A tryptophan on one of the target's helices is our landmark today. It shares the binding site with a stretch of beta sheet, an acidic turn and a helix bearing a phenylalanine. The target is a bacterial HicB family antitoxin from a type II toxin-antitoxin system.

Here is its sequence: MRYIAFIHRDVDTGYGVSFPDFPGCVAVGNTVDEALGEGSKSLSFHVEGLLRDALAIPLPRSLEEIRADDELAEWYDGAEIALVPLLLDKGSSKRVNISLDHGLLEAIDDEAKARGMTRSAFLASAARNEIEST

And here is our starting minibinder, 84 residues long: STLKMFIDVARQLMKLIRDIKKVEKELAEGDDGDDIEAKKELLARLKYFADTYISFIPWLLSYEQHKTGNVDGYKQALVDVANQ

Folding the sequences together gives this model.
């Protein structure tokens, strides 16, 4: 599930990221990539807070729906747009069963060990990197 | 509006500050080690994102200063939120 992020540039202080579907969910960075990375972390944290409070998570609005929202017009006017995937952090992991080729699994375990990671941590990191590469 | 978004960010920051104080109090009171590591991790995450929101405020003020030349309403809104 991906949410629209607004990216604004300030000549002196870098980039700001905000989420129109989540009022007050924001981040900053010195580059677009840094600001969006921080934005993804802020989005995950914000949604985790909503879940802890048993609150509804807004469905992502389309770019067309956001462009039609007159309350956003002034803020939208100065923005670049990105799609940011919602990746919920695992204060509590879910157990899943998967089937992998045994040769691939062996390579995964070898690489995880070389990096000082568990199998699960390696797979999560790789999946996050693949999801965030667009 | 832009001012509304600023107020929303300031309110989120105040919530994070209250949550930080709550978790710090719980850690200072100490239980039999139950939850301690989870609470320390939560505190670190709360502080990380409070720092993010603290950094956004001067960014937004600089952005608005360059765009409109006037941020007096935003500074007053921050004072009002902090006093509530």
């Amino acid at each position: 599930m991906r949410y629209i992020a607004f990216i604004h540039r300030d000549v002196d202080t870098g980039y700001g990221v905000s989420f129109p579907d989540f009022p007050g969910c924001v981040a900053v960075g010195n580059t677009v990539d840094e600001a969006l990375g921080e934005g993804s972390k802020s989005l995950s944290f914000h949604v985790e807070g909503l879940l802890r409070d048993a609150l509804a998570i807004p469905l992502p609005r389309s770019l067309e729906e956001i462009r039609a929202d007159d309350e956003l017009a002034e803020w939208y006017d100065g923005a670049e747009i990105a799609l940011v995937p919602l990746l919920l952090d695992k204060g509590s992991s879910k157990r899943v069963n998967i089937s992998l080729d045994h040769g691939l699994l062996e390579a995964i375990d070898d690489e995880a060990k070389a990096r000082g990671m568990t199998r699960s941590a390696f797979l999560a990191s790789a999946a996050r990197n693949e999801i965030e590469s667009t | 509006s832009t001012l509304k978004m600023f107020i929303d960010v300031a309110r989120q920051l105040m919530k994070l500050i209250r949550d930080i104080k709550k978790v710090e109090k719980e850690l200072a009171e100490g239980d039999d080690g139950d939850d301690i590591e989870a609470k320390k991790e939560l505190l670190a995450r709360l502080k990380y994102f409070a720092d993010t929101y603290i950094s956004f405020i001067p960014w937004l003020l600089s952005y608005e200063q360059h765009k409109t030349g006037n941020v007096d309403g935003y500074k007053q809104a921050l004072v009002d939120v902090a006093n509530q």

Every structure and outcome you will hear about is computed, and none is measured. The binder meets the target mainly through two helices. Each mutant is made from the running best, initially this starting design, and its edits carry forward only if it ranks higher.

## Mutant 1

We begin with histidine 66 to asparagine, on the binder's second helix. The histidine hydrogen-bonds to target Asp10 and Asp12 and rests against the latter. Bottom line: predicted binding is unaffected. Asparagine keeps the hydrogen bonds, which suggests that a smaller polar group suffices.

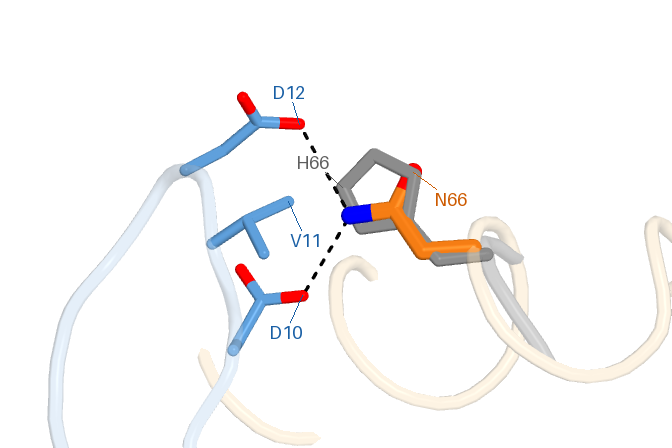
Histidine 66 to asparagine, with the old side chain gray, the new one orange, and target Asp10, Val11 and Asp12 blue. These views use one predicted model apiece and draw its polar contacts as dashes; the description keeps to bonds found in a majority of the models.

## Mutant 2

Next come leucine 3 to methionine and tyrosine 48 to lysine. The leucine has no lasting target contact, while the tyrosine hydrogen-bonds to target Glu38 and Lys41. The computed outcome, against the running best, is a wash. Methionine stays off the interface and lysine only grazes target Lys41, so the tyrosine's bonds look dispensable.

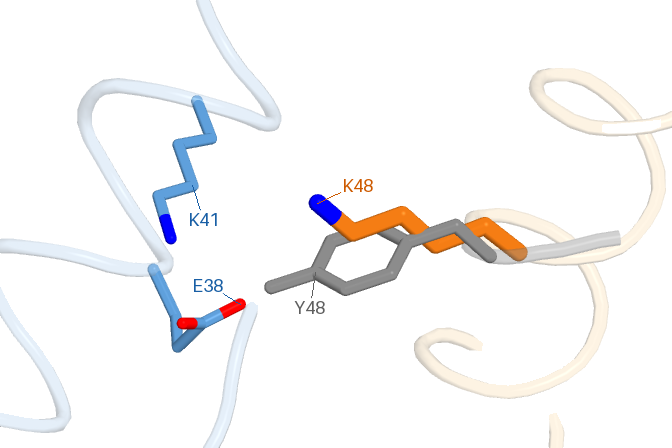
Tyrosine 48 to lysine, beside target Glu38 and Lys41.

## Mutant 3

Now take tyrosine 63 to threonine. The ring lies against target His8, Arg9, Asp10 and our landmark, Trp75. This mutant is predicted to keep its affinity. Threonine merely brushes target Asp10, and the contacts don't explain why losing so much costs so little.

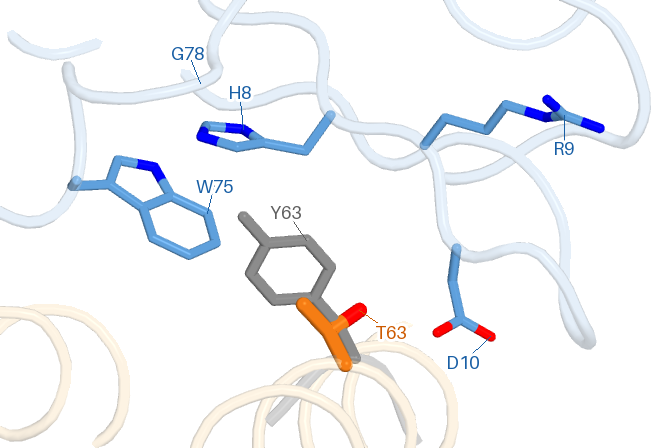
Tyrosine 63 to threonine, with target His8, Arg9, Asp10 and Trp75.

## Mutant 4

Next door, serine 62 to histidine replaces a hydrogen-bond partner of target Asp10. The modelled complex is likely no different in strength from the running best. Histidine leans on target Thr13 instead, perhaps an even trade.

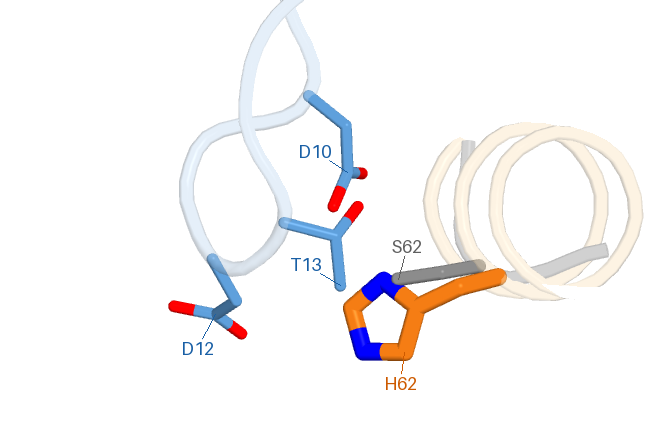
Serine 62 to histidine, near target Asp10, Asp12 and Thr13.

## Mutant 5

Threonine 52 to arginine changes a residue sitting on target Ala27, in the sheet. Predicted affinity comes out even. Arginine hydrogen-bonds to the target's Val28 backbone and forms a salt bridge with its Glu38, while binder Tyr48 eases off target Lys41. The cost of taking charged groups from water may cancel the new bonds.

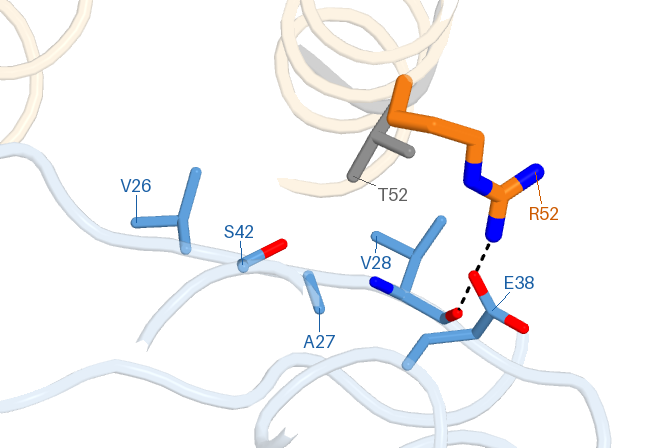
Threonine 52 to arginine, with target Ala27, Val28 and Glu38.

## Mutant 6

We return to the serine that bonds to target Asp10, with serine 62 to asparagine. Benchmarked against the running best, it ranks equally for predicted binding. Like histidine, asparagine settles against target Thr13, so the original hydrogen bond seems optional.

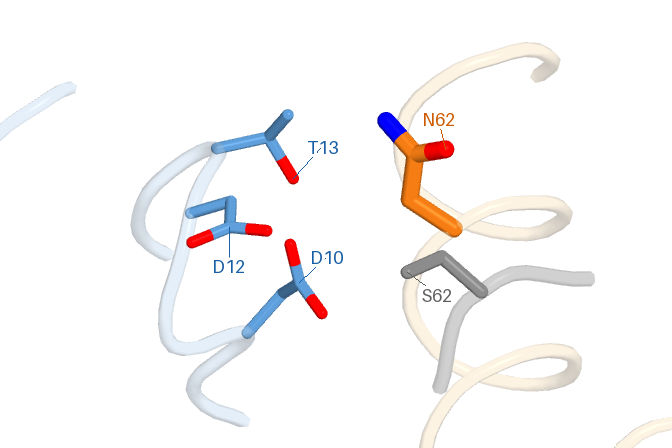
Serine 62 to asparagine, near target Asp10, Asp12 and Thr13.

## Mutant 7

Here we combine tryptophan 59 to phenylalanine with tyrosine 63 to glutamine. Both old rings touch target His8, Asp10 and Trp75, and the tryptophan also spreads across the sheet, hydrogen-bonding to the target's Gly14 backbone. The bottom line is no change in predicted binding. Phenylalanine loses that bond but still covers target His8, Asp10, Tyr15 and Gly16, while glutamine touches Asp10. A smaller aromatic ring is apparently enough.

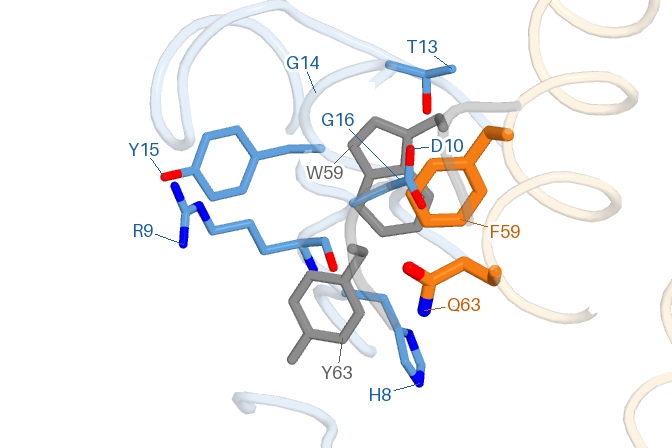
Tryptophan 59 to phenylalanine and tyrosine 63 to glutamine, with target His8, Asp10, Tyr15 and Gly16.

## Mutant 8

Now leucine 46 to lysine, tyrosine 48 to glutamate and phenylalanine 49 to methionine. Together, the old residues face the target helix at Glu38, Lys41, Ser42 and Phe45. The predicted result is a wash. Lysine and methionine both maintain contact with target Phe45. Glutamate pairs with target Lys41 but approaches Glu38, so attraction and repulsion may balance.

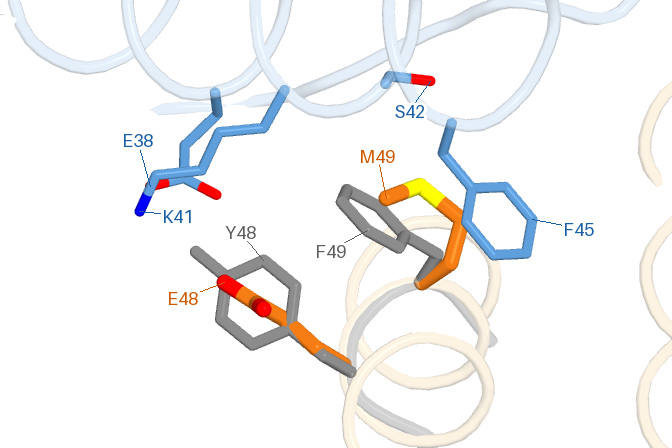
Phenylalanine 49 to methionine and tyrosine 48 to glutamate, facing target Glu38, Lys41, Ser42 and Phe45.

## Mutant 9

Consider tyrosine 53 to isoleucine, where the ring presses against target Val26. This mutant gains predicted affinity and becomes the running best. Isoleucine only skims target Gly24 and Val26, and contacts loosen elsewhere, including that of binder Leu16 with target Phe45. Perhaps the tyrosine is too bulky or polar here, but the contacts alone don't explain the gain.

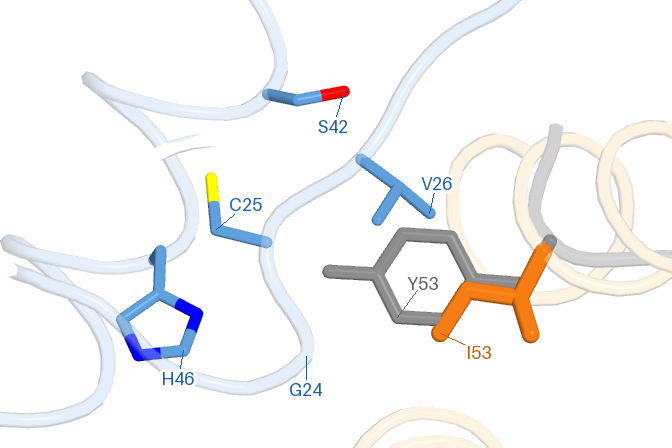
Tyrosine 53 to isoleucine, near target Gly24, Val26 and His46.

## Mutant 10

Next are lysine 15 to leucine, glutamate 41 to glutamine and phenylalanine 49 to leucine. The lysine forms a salt bridge with target Asp53, the glutamate has no regular partner, and the phenylalanine touches target Lys41, Ser42 and Phe45. The modelled complex is likely looser than with the running best, so these edits are dropped. The bridge disappears, binder Leu49 misses target Lys41, and binder Leu46 leaves target Phe45. Any of these might contribute, and we cannot separate them.

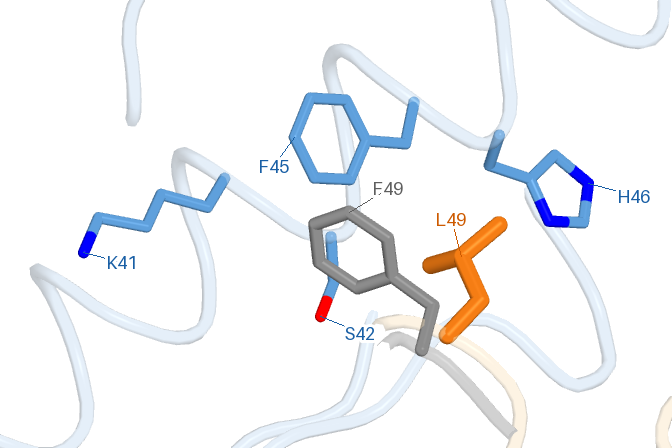
Phenylalanine 49 to leucine, facing target Lys41, Ser42 and Phe45.

## Mutant 11

Serine 1 to asparagine accompanies tryptophan 59 to phenylalanine. The serine bonds backbone to backbone with target Glu71, and the tryptophan lies across the sheet. Computed affinity comes out even. The backbone bond survives, and phenylalanine covers much the same sheet surface, again suggesting that either ring will do.

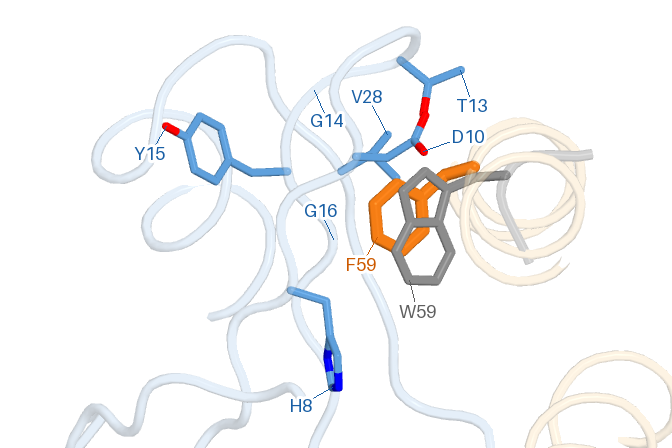
Tryptophan 59 to phenylalanine, with target His8, Tyr15, Gly16 and Val28.

## Mutant 12

On the first helix, we have leucine 3 to methionine and leucine 16 to tyrosine. The former leucine is off the interface, and the latter just reaches target Phe45. This mutant ranks higher for predicted binding, and both edits carry forward. Tyrosine now sits against target Phe45, as does binder Leu42, while binder Gln12 meets target His46. Methionine still has no stable contact, so fuller burial of the target's ring is a plausible reason, although the tyrosine is not tested alone.

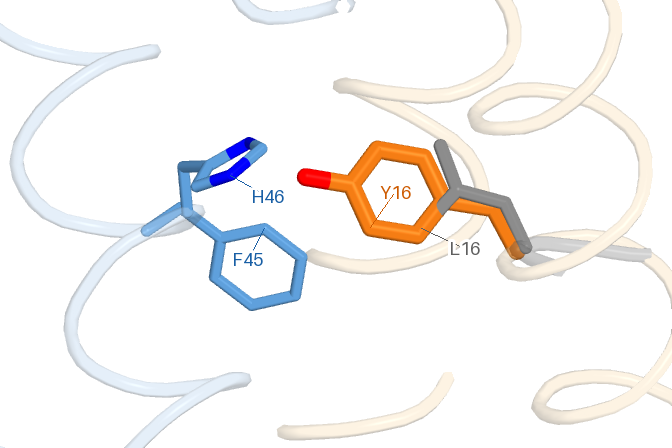
Leucine 16 to tyrosine, beside target Phe45 and His46.

## Mutant 13

What about arginine 45 to lysine? The arginine lies along target Phe45 and pairs with target Glu48. Bottom line: modelled binding is unaffected. Lysine keeps the ring contact and pairs with target Asp89 instead, so either long, positive side chain seems to serve.

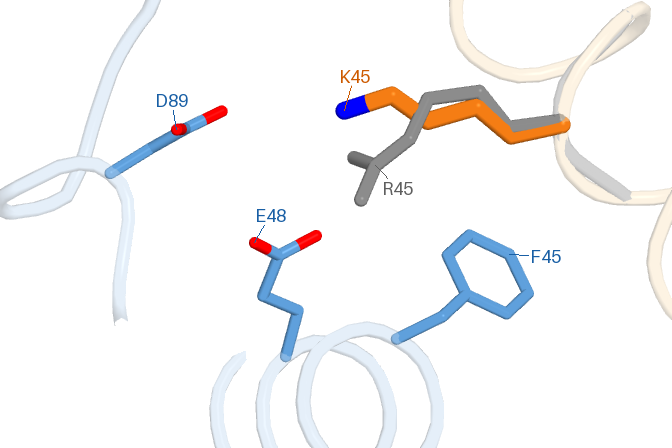
Arginine 45 to lysine, with the old binder laid onto the new pose, near target Phe45, Glu48 and Asp89.

## Mutant 14

Now proline 58 to asparagine, glutamate 64 to methionine and histidine 66 to arginine. Only the histidine consistently touches the target, at Asp10 and Asp12. The predicted outcome is a gain, and all three edits join the running best. Arginine forms salt bridges with those aspartates and contacts target Val11, while binder Thr2 picks up hydrogen bonds to target Glu74. Charge pairing could help, but so could removing a proline from a helix or a negative charge near an acidic surface. No single edit can take the credit.

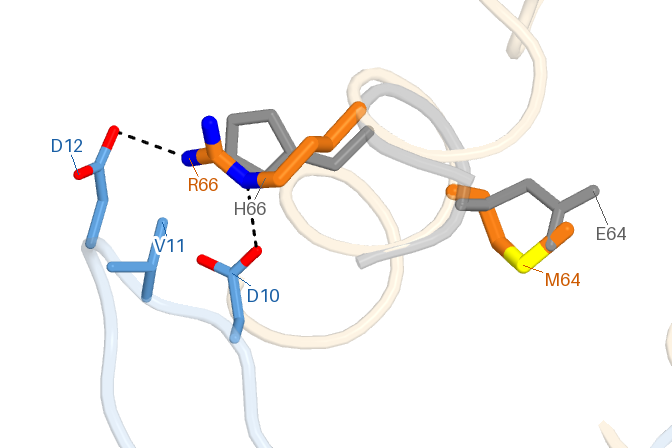
Histidine 66 to arginine and glutamate 64 to methionine, with target Asp10, Val11 and Asp12.

## Mutant 15

Take threonine 2 to asparagine with phenylalanine 56 to lysine. The threonine engages target Glu74 and Trp75, and the phenylalanine covers target Gly16, Val26 and Val28. The mutant is expected to keep its affinity. Asparagine retains the bonds to target Glu74. Lysine covers the ring's patch and hydrogen-bonds to the target's Val17 backbone, its hydrocarbon stem probably standing in for the ring.

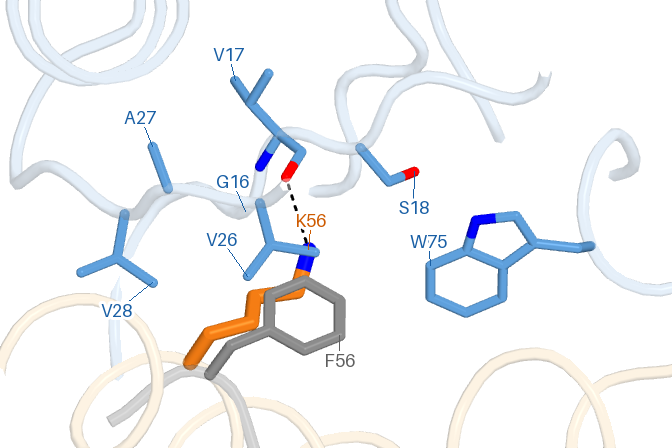
Phenylalanine 56 to lysine, with target Gly16, Val17, Val26 and Val28.

## Mutant 16

Next, glutamate 41 to aspartate comes with arginine 66 to histidine. The glutamate lacks a target partner, while the arginine bridges to target Asp10 and Asp12. The modelled complex is likely as tight as the running best. Aspartate stays unengaged, and histidine restores its hydrogen bonds. That argues against arginine alone explaining the earlier gain.

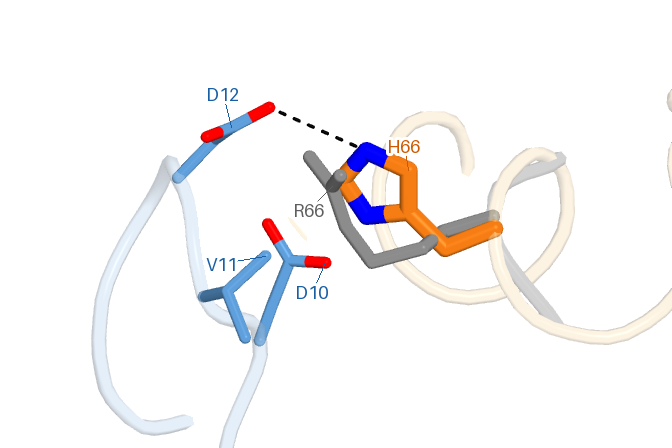
Arginine 66 to histidine, near target Asp10, Val11 and Asp12.

## Mutant 17

Here are serine 1 to tyrosine and leucine 60 to tryptophan. The serine's backbone bonds to target Glu71, and the leucine touches target Trp75. Predicted affinity comes out behind, so the running best stays. Both new rings contact target Trp75, but the hydrogen bonds from binder positions 1 and 2 to target Glu71 and Glu74 vanish. Added bulk may displace the binder's amino terminus, though either edit could be responsible.

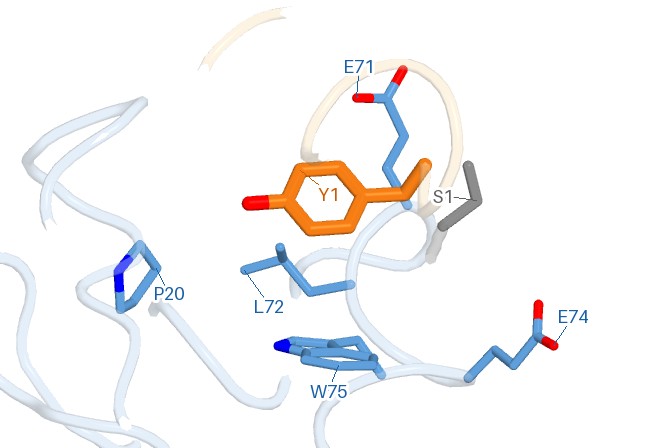
Serine 1 to tyrosine, with target Glu71, Leu72, Glu74 and Trp75.

## Mutant 18

Tyrosine 48 to lysine now appears alone, replacing a hydrogen-bond partner of target Glu38. It ranks equally with the running best for computed binding. Lysine makes a salt bridge to the same glutamate, apparently an equivalent exchange at a tolerant position.

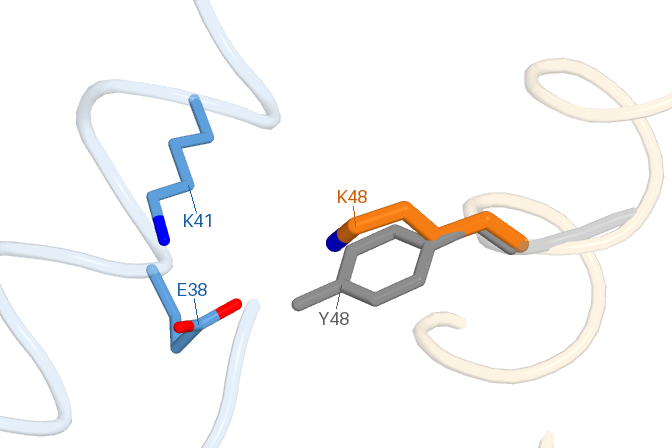
Tyrosine 48 to lysine, facing target Glu38 and Lys41.

## Mutant 19

Glutamine 12 to tyrosine changes a first-helix residue nestled against target Gly24 and His46. The bottom line is unchanged predicted binding. Tyrosine touches the same residues, so its ring seems to add little.

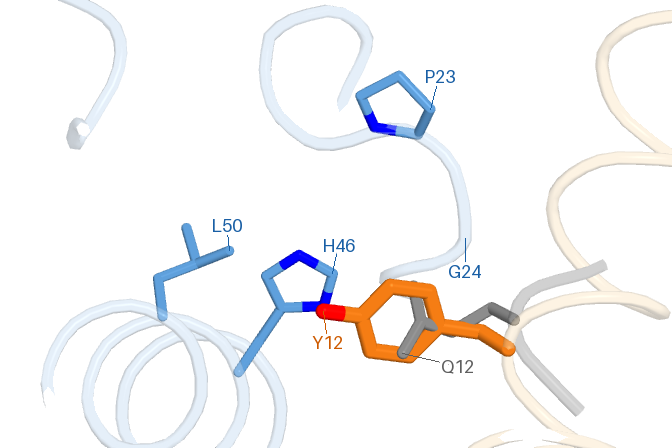
Glutamine 12 to tyrosine, beside target Gly24 and His46.

## What this target wants

The overall best is mutant 14, whose predicted binding is far better than the start's, with a confidently modelled interface. It carries leucine 3 to methionine, leucine 16 to tyrosine, tyrosine 53 to isoleucine, proline 58 to asparagine, glutamate 64 to methionine and histidine 66 to arginine.

Here is its sequence: STMKMFIDVARQLMKYIRDIKKVEKELAEGDDGDDIEAKKELLARLKYFADTIISFINWLLSYMQRKTGNVDGYKQALVDVANQ

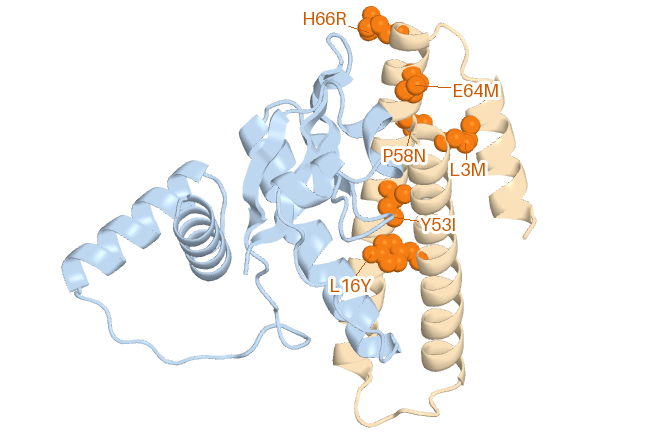
The whole final complex, with the target pale blue, the binder pale orange, and side chains that differ from the start as orange spheres.

So what do the predictions favor? They favor surrounding target Phe45 with aromatic and aliphatic groups, here binder Tyr16, Leu42, Leu46 and Phe49, plus a long, positive side chain at binder position 45. Over the sheet, they prefer isoleucine to tyrosine at binder position 53, and accept tryptophan or phenylalanine at 59 and phenylalanine or lysine at 56. Toward the acidic turn, a hydrogen-bond donor suits binder position 66, and Asn58, Met64 and Arg66 are favored as a set. Binder positions 12, 48, 52, 62 and 63 tolerate the substitutions tried, and an extra salt bridge guarantees nothing.

The predictions disfavor two combinations: removing binder Lys15, the partner of target Asp53, while shrinking binder Phe49, and placing large rings at binder positions 1 and 60 around target Trp75. Both warnings come from grouped edits, so the cautious course is to keep that lysine, that phenylalanine, and the more compact serine and leucine beside our landmark tryptophan.